User: The target is the DUF3221 domain-containing protein from Mesobacillus subterraneus.

Target sequence: MALKYIFISLLFLLSGCSDSINAPRTDNPTVKEMLSLNADADLFVAEGYVFSNASHVDWVNEYEYELGEQVGEITKQADTHWEFEDWTASSLPVGTRIYATNAPFYIAIVNGHEIPYIKLVEG

Starting minibinder: EPLPYRLSFYRVDAEAAARQLSRNGEVREIDGFRVYLFEPEGKNLSVAIAAPLPEEDPRRRAIVFLIARRDDPRFEEYLREALERLRRR

This is the structural model for those sequences.
Amino acid sequence: MALKYIFISLLFLLSGCSDSINAPRTDNPTVKEMLSLNADADLFVAEGYVFSNASHVDWVNEYEYELGEQVGEITKQADTHWEFEDWTASSLPVGTRIYATNAPFYIAIVNGHEIPYIKLVEG
Amino acid sequence: EPLPYRLSFYRVDAEAAARQLSRNGEVREIDGFRVYLFEPEGKNLSVAIAAPLPEEDPRRRAIVFLIARRDDPRFEEYLREALERLRRR
């Protein structure tokens, strides 16, 4: 009885150690974190990452980029973090097309305007 | 027991994160760090986002989010701790 619990507890600890070994060097900001700090944050999630409107980021605005292939499309809009799933946006309309570029950011096209979105993680 | 502040470490563009959270937040340079400071609208919080002063290399170094209660008189102390921990990363 006690040996079984010790063994199970040890396996749990080993799993914890494995998690510690694989622990990210740095976590990614979550939709929950960003929306908790600004309920009007303009974000979308895609490919396991959070993307943020970068229209007010100086180096992004100064970057000369070439529009590439479409990488996706916004399929859902939500204002609460637990409703975010792949290709969910807080502000972008459903149907907005998202394009890759030769720059380290994506472009959303909304009413003919090219809006930059930067991945909030590097890795 | 809850701490009076929270630190979160990320590897993202600090300007992108900060400007998404507050367009008009204050920016300071402190001890080799760029620090974005703001108080989220409708929240009882003070926030600092700090990054090592940049070089032109786009590789991201770790940055820190410091979140504390608005008007906490020890905010500068928390910021100093955050910067020290960031320096070690």

Advisor: All structures and binding effects described here are computed predictions, not laboratory measurements.

User: Binder Arg11 makes a backbone hydrogen bond with target Glu122, and binder Arg23 hydrogen-bonds to target His56. Which way does binding move with Arg11Gln and Arg23Ile?

Advisor: Predicted binding deteriorates sharply, so the starting design remains the running best. No reliable pose emerges. Isoleucine cannot reproduce the side-chain bond to His56, which may contribute.

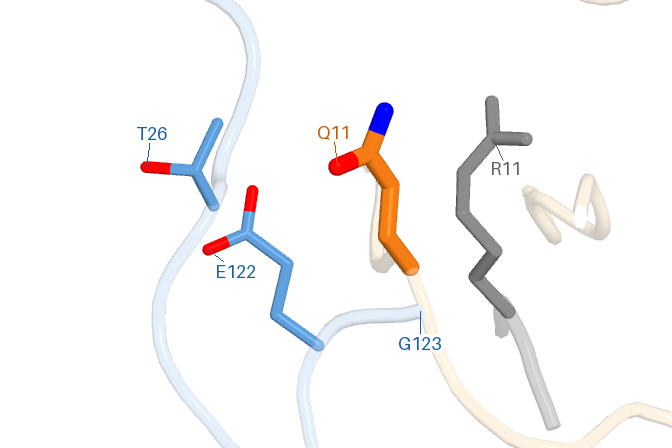
Arg11Gln near target Glu122 and Gly123, with the old side chain gray, the new one orange and target residues blue. The close-ups each come from a single predicted structure, whose polar contacts are dashed; a bond that most other predictions lack is treated as absent in the text.

User: Binder Gln20, in the first helix, touches target Met34, Ala41 and Leu43 and hydrogen-bonds to Asn38, Asp42 and Ser52. Loop residue Pro58 has no steady contact. Would dropping Gln20Asn with Pro58Gly mean missing a better binder?

Advisor: Yes, it is predicted to bind better and becomes the running best. Asn20 keeps all three hydrogen bonds, Gly58 makes no steady contact, and binder Ala16 gains a backbone bond to target Ser52. The shorter amide may seat the helix better, though the glycine could also contribute.

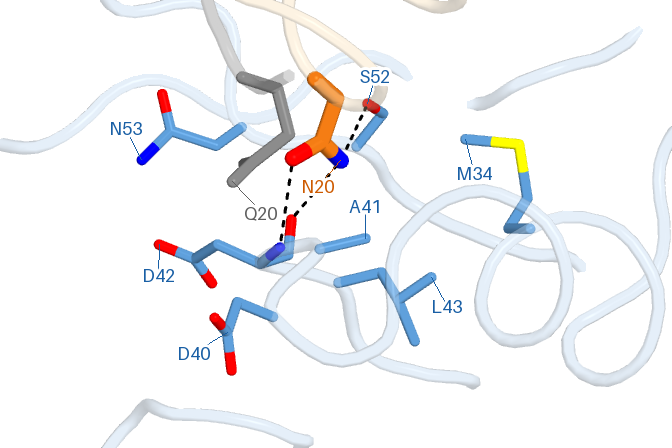
Gln20Asn among target Met34, Ala41, Asp42 and Ser52.

User: Binder Glu15 lies against target Val57, bonding to Asp58's backbone despite their like charges, and binder Arg19 rests on His56. How do Glu15Ile and Arg19Asp affect the favourability of binding?

Advisor: It goes far down in the model, which finds no convincing complex. Aspartate may cover His56 poorly and brings another negative charge toward Asp58.

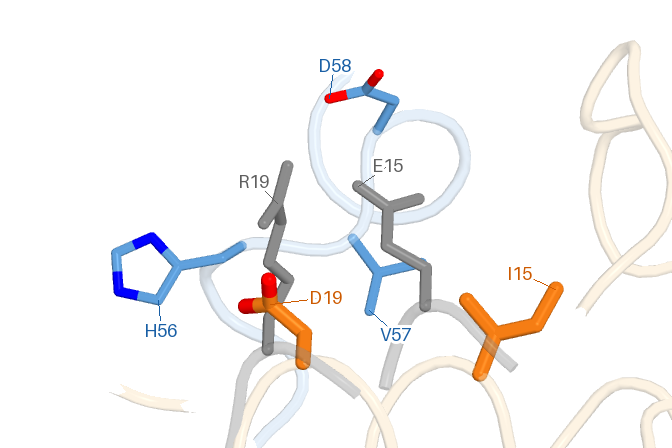
Glu15Ile and Arg19Asp beside target His56, Val57 and Asp58.

User: Binder Val12, on the first strand, contacts target Pro29, Leu120 and Val121, while loop residue Asp71 has no steady partner. What would you expect from Val12Gly with Asp71Gly?

Advisor: Much stronger predicted binding, making this the running best. Gly12 only grazes target Lys119 and Leu120, and Gly71 stays free. The binder shifts: its Ser8 bonds to target Glu33, its Phe9 pairs backbones with Gly123, and its Tyr10 leaves Asn28 and Pro29 for Thr30. Removing the valine plausibly lets the strand settle, though neither mutation appears alone.

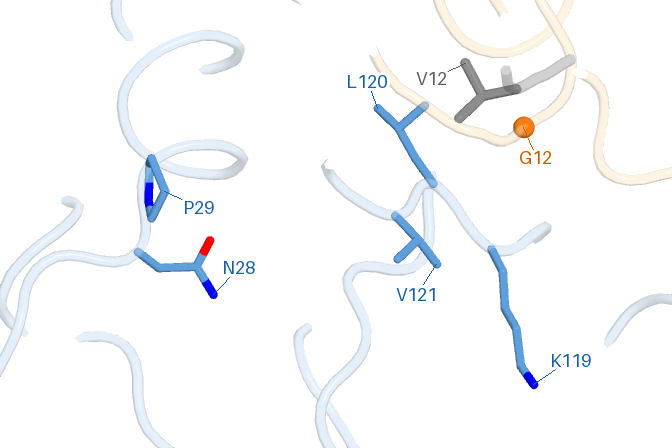
Val12Gly near target Pro29, Lys119, Leu120 and Val121.

User: Binder Asn20 bonds to target Asn38, Asp42 and Ser52, and binder Ile63 brushes Leu120. Would Asn20Pro with Ile63Met lose grip?

Advisor: Yes, the modelled grip loosens greatly. Pro20 keeps only the backbone bond to Asn38, Met63 has no steady contact, and the binder shifts, losing its new Ser8, Phe9 and Tyr10 contacts. Proline lacks the side-chain amide and probably strains the helix.

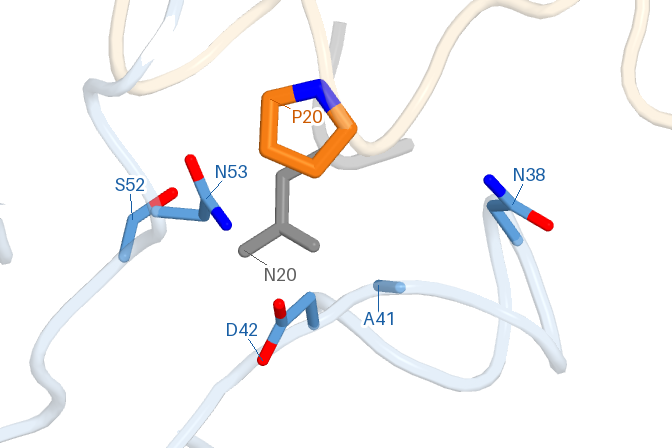
Asn20Pro near target Asn38, Asp42 and Ser52, with the old binder laid onto the new pose.

User: Binder Ala16 lightly touches target Ser52, Ala54 and Val57, among others. Binder Arg60 meets Val121, close to the like-charged Lys119. Which way does binding go with Ala16Tyr and Arg60Tyr?

Advisor: Steeply downward in the prediction, with no dependable pose. A tyrosine ring may simply not fit where alanine sits.

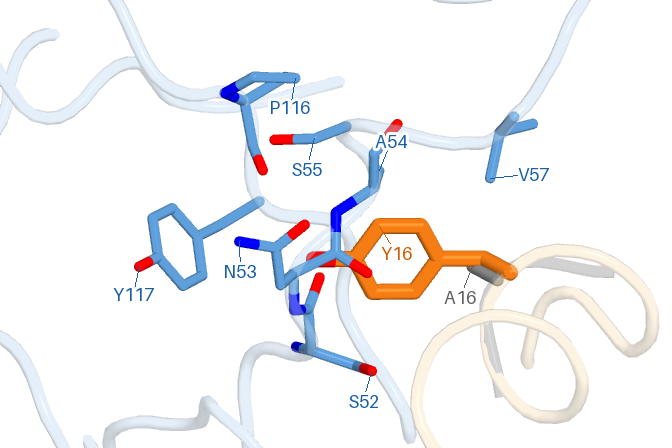
Ala16Tyr near target Ser52, Ala54 and Val57, laid onto the earlier design's pose.

User: Binder Gly58 skims target Trp59 and Pro104, and binder Phe65 covers Glu33, Met34 and Leu37. Would I miss a better binder by skipping Gly58Pro with Phe65Met?

Advisor: No, predicted binding declines. Met65 no longer reaches Met34, Pro58 has no steady contact, and binder Asp57 comes off target Trp59. A smaller hydrophobic surface and a stiffer loop could both matter.

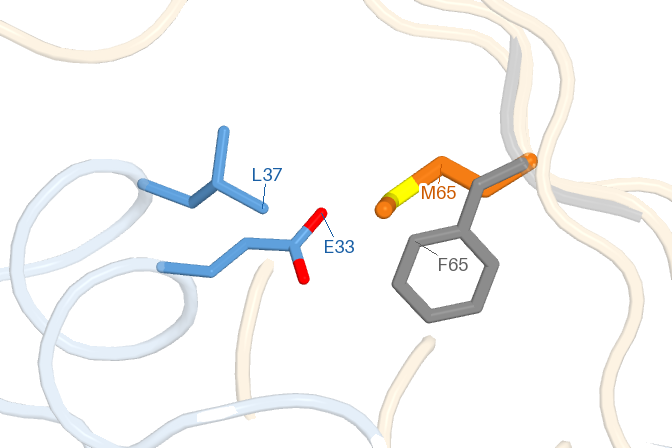
Phe65Met beside target Glu33 and Leu37, with the old binder laid onto the new pose.

User: Binder Ser8 hydrogen-bonds to target Glu33, and binder Phe9 pairs with Gly123's backbone. How favourable is binding with Ser8Tyr and Phe9His?

Advisor: Far less so, the model predicts, and it cannot place the binder confidently. Tyrosine's hydroxyl probably reaches too far to replace serine's.

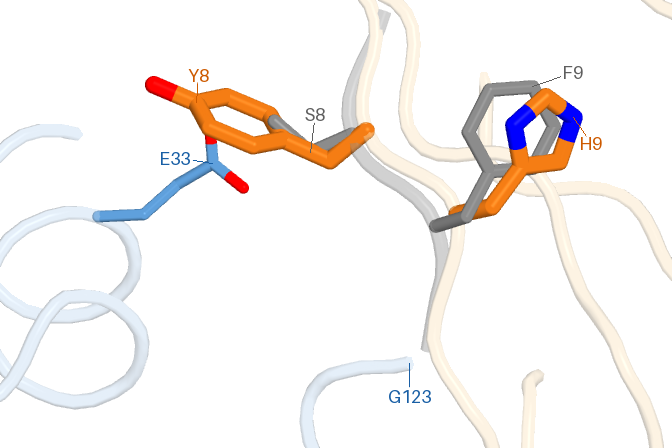
Ser8Tyr and Phe9His near target Glu33 and Gly123, laid onto the earlier design's pose.

User: Binder Tyr10 contacts target Thr30 and Leu120 through Glu122, and bonds to Glu33. Binder Leu21 rests on Met34 and Leu37. What should Tyr10Leu with Leu21Asp do?

Advisor: Weaken predicted binding greatly, leaving no credible pose. Leucine has no hydroxyl for Glu33, and aspartate puts a charge against a hydrophobic patch, so either could be responsible.

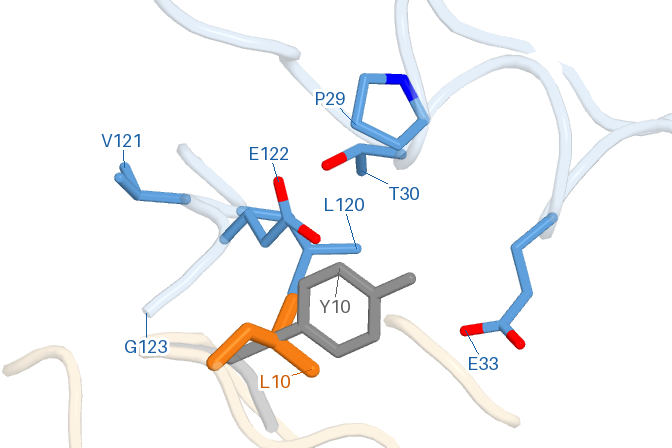
Tyr10Leu among target Thr30, Glu33, Leu120 and Val121, laid onto the earlier design's pose.

User: Binder Asn20 holds its three hydrogen bonds, and binder Arg60 touches target Val121. Would Asn20Gln with Arg60Pro loosen the grip?

Advisor: Yes, severely in the model, and no trustworthy pose remains. Glutamine gave a bound pose in the starting design, so the proline may be distorting its loop, or the longer amide may not suit the shifted binder.

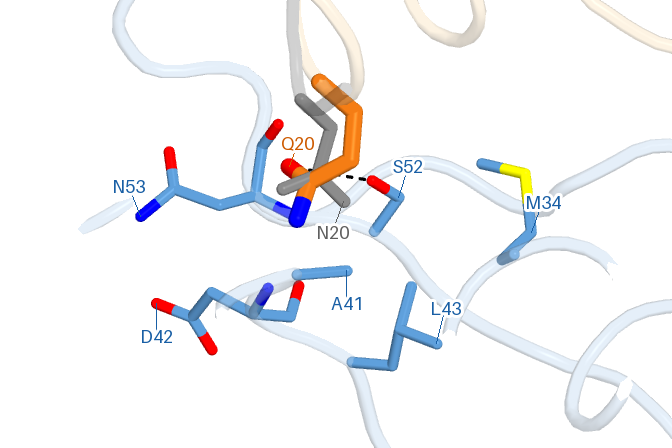
Asn20Gln among target Met34, Asp42 and Ser52.

User: Binder Gly12 grazes target Lys119 and Leu120, and binder Arg60 also sits near Lys119. Which direction does Gly12Asn with Arg60Lys take binding?

Advisor: Far downward, by prediction, without a settled pose. Lysine keeps the positive charge, so I suspect that a side chain at position 12 crowds the strand, as valine apparently did.

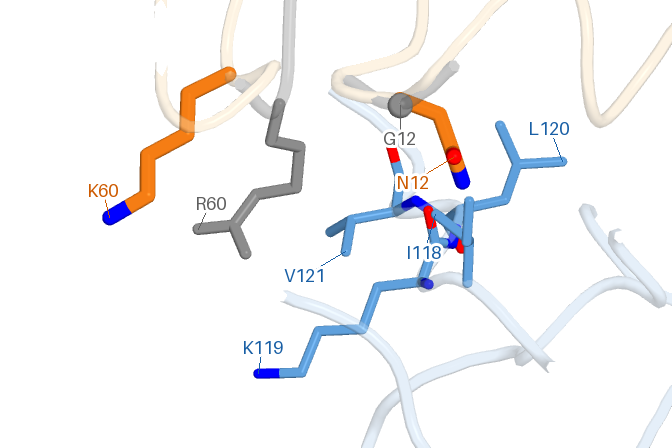
Gly12Asn and Arg60Lys near target Lys119, Leu120 and Val121, laid onto the earlier design's pose.

User: Binder Leu21 contacts target Met34 and Leu37, and binder Val47 just reaches Leu37. Would discarding Leu21Phe with Val47Leu cost me a better binder?

Advisor: No, expected binding falls steeply and the placement is uncertain. Two larger side chains may overfill the space around Leu37.

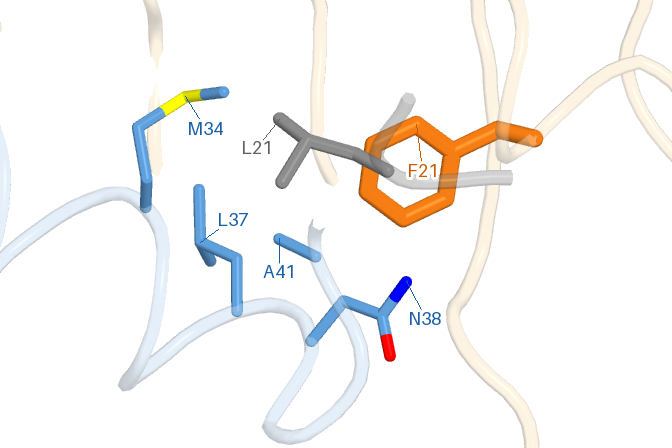
Leu21Phe near target Met34 and Leu37, laid onto the earlier design's pose.

User: Binder Arg19 rests on target His56, and binder Arg60 on Val121 near Lys119. How do Arg19Leu and Arg60Leu affect favourability?

Advisor: It goes up in the prediction, and this becomes the running best. Leu19 retains His56, Leu60 lies against Lys119, and binder Ala16 settles onto target Ala54. Leu60 probably removes charge repulsion while meeting the lysine's hydrocarbon stem, though Leu19 may share the credit.

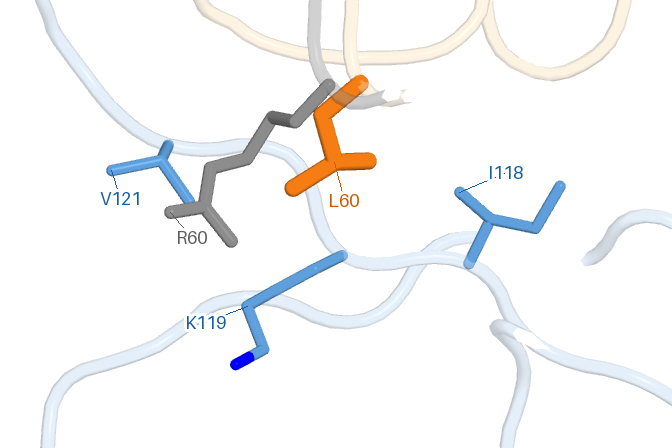
Arg60Leu beside target Ile118, Lys119 and Val121.

User: Binder Leu21 and Phe65 both cover target Met34 and Leu37. What do you expect from Leu21Phe with Phe65Ile?

Advisor: Much weaker modelled binding. Phe21 adds target Asn38 and binder Leu19 gains Val57, but Ile65 makes only glancing contacts and binder Asn20 loses Met34. Moving the ring from position 65 to 21 seems to spoil the fit.

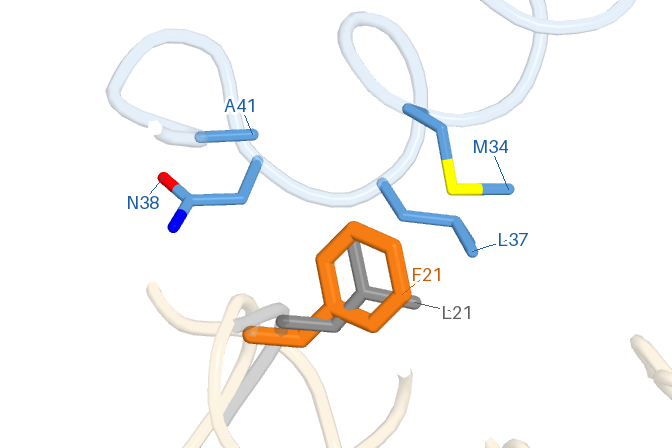
Leu21Phe against target Met34, Leu37 and Asn38.

User: Binder Phe9 pairs with target Gly123, and binder Glu15 touches Val57 near Asp58. Would Phe9Tyr with Glu15Met lose grip?

Advisor: Yes, the predicted grip is far looser. Tyr9 keeps the backbone bond and Met15 keeps Val57, yet the binder shifts. Its Ser8 loses target Glu33, and its Tyr10 trades Thr30 and Leu120 for Pro29. The mutated residues' own contacts don't explain the shift.

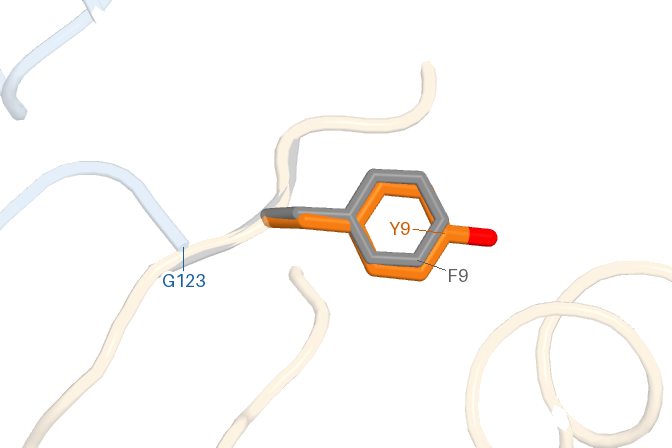
Phe9Tyr beside target Gly123, with the old binder laid onto the new pose.

User: Binder Arg11 now pairs backbones with target Val121, and binder Ile67 touches Glu33 and Leu37. Which way does binding move with Arg11Val and Ile67Val?

Advisor: Predicted binding stays about the same, so the running best stands. Val11 preserves the pairing, Val67 keeps only Leu37, and binder Tyr10 gains packing against target Glu33. The backbone bond evidently doesn't need arginine, and valine suits a strand.

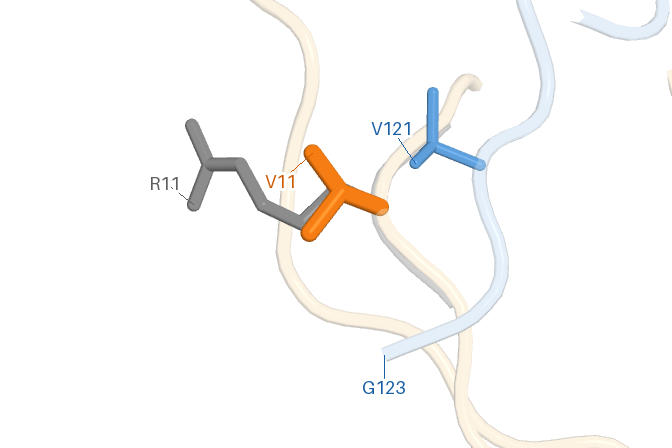
Arg11Val near target Val121 and Gly123.

User: Which design is best overall?

Advisor: The one carrying Val12Gly, Arg19Leu, Gln20Asn, Pro58Gly, Arg60Leu and Asp71Gly. It is predicted to bind far better than the start, with a confidently modelled interface.

Final sequence: EPLPYRLSFYRGDAEAAALNLSRNGEVREIDGFRVYLFEPEGKNLSVAIAAPLPEEDGRLRAIVFLIARRGDPRFEEYLREALERLRRR

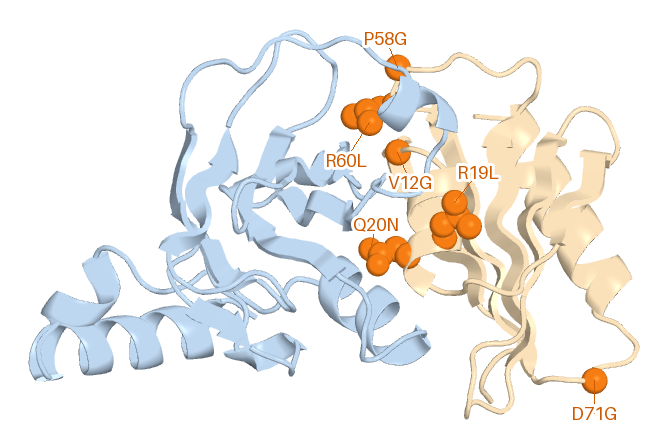
The final complex, with the target pale blue, the binder pale orange and side chains that differ from the start as orange spheres.

User: What does this target want from a binder?

Advisor: Mutations came in pairs, so individual preferences are inferences. The predictions favor a first strand that pairs with target Val121 and Gly123, with glycine at binder position 12 and either arginine or valine at 11. Binder Arg6 forms a salt bridge with target Glu33, while Ser8 and Tyr10 offer it hydroxyls.

In the binder's helix, they favor a small Ala16 against target Ala54, Leu19 on His56, and Asn20's short amide bonding to Asp42 and Ser52. The target's hydrophobic Met34 and Leu37 patch suits leucine at binder position 21 and phenylalanine at 65, with isoleucine or valine at 67. Target Lys119 suits a neutral leucine at 60.

They disfavor bulk at binder positions 8, 12, 16 and 21, acids at 19 and 21, proline at 20 or 60, and loss of the ring at 10 or 65. Replacing Phe9 or Glu15 also accompanies large predicted losses, for less clear reasons.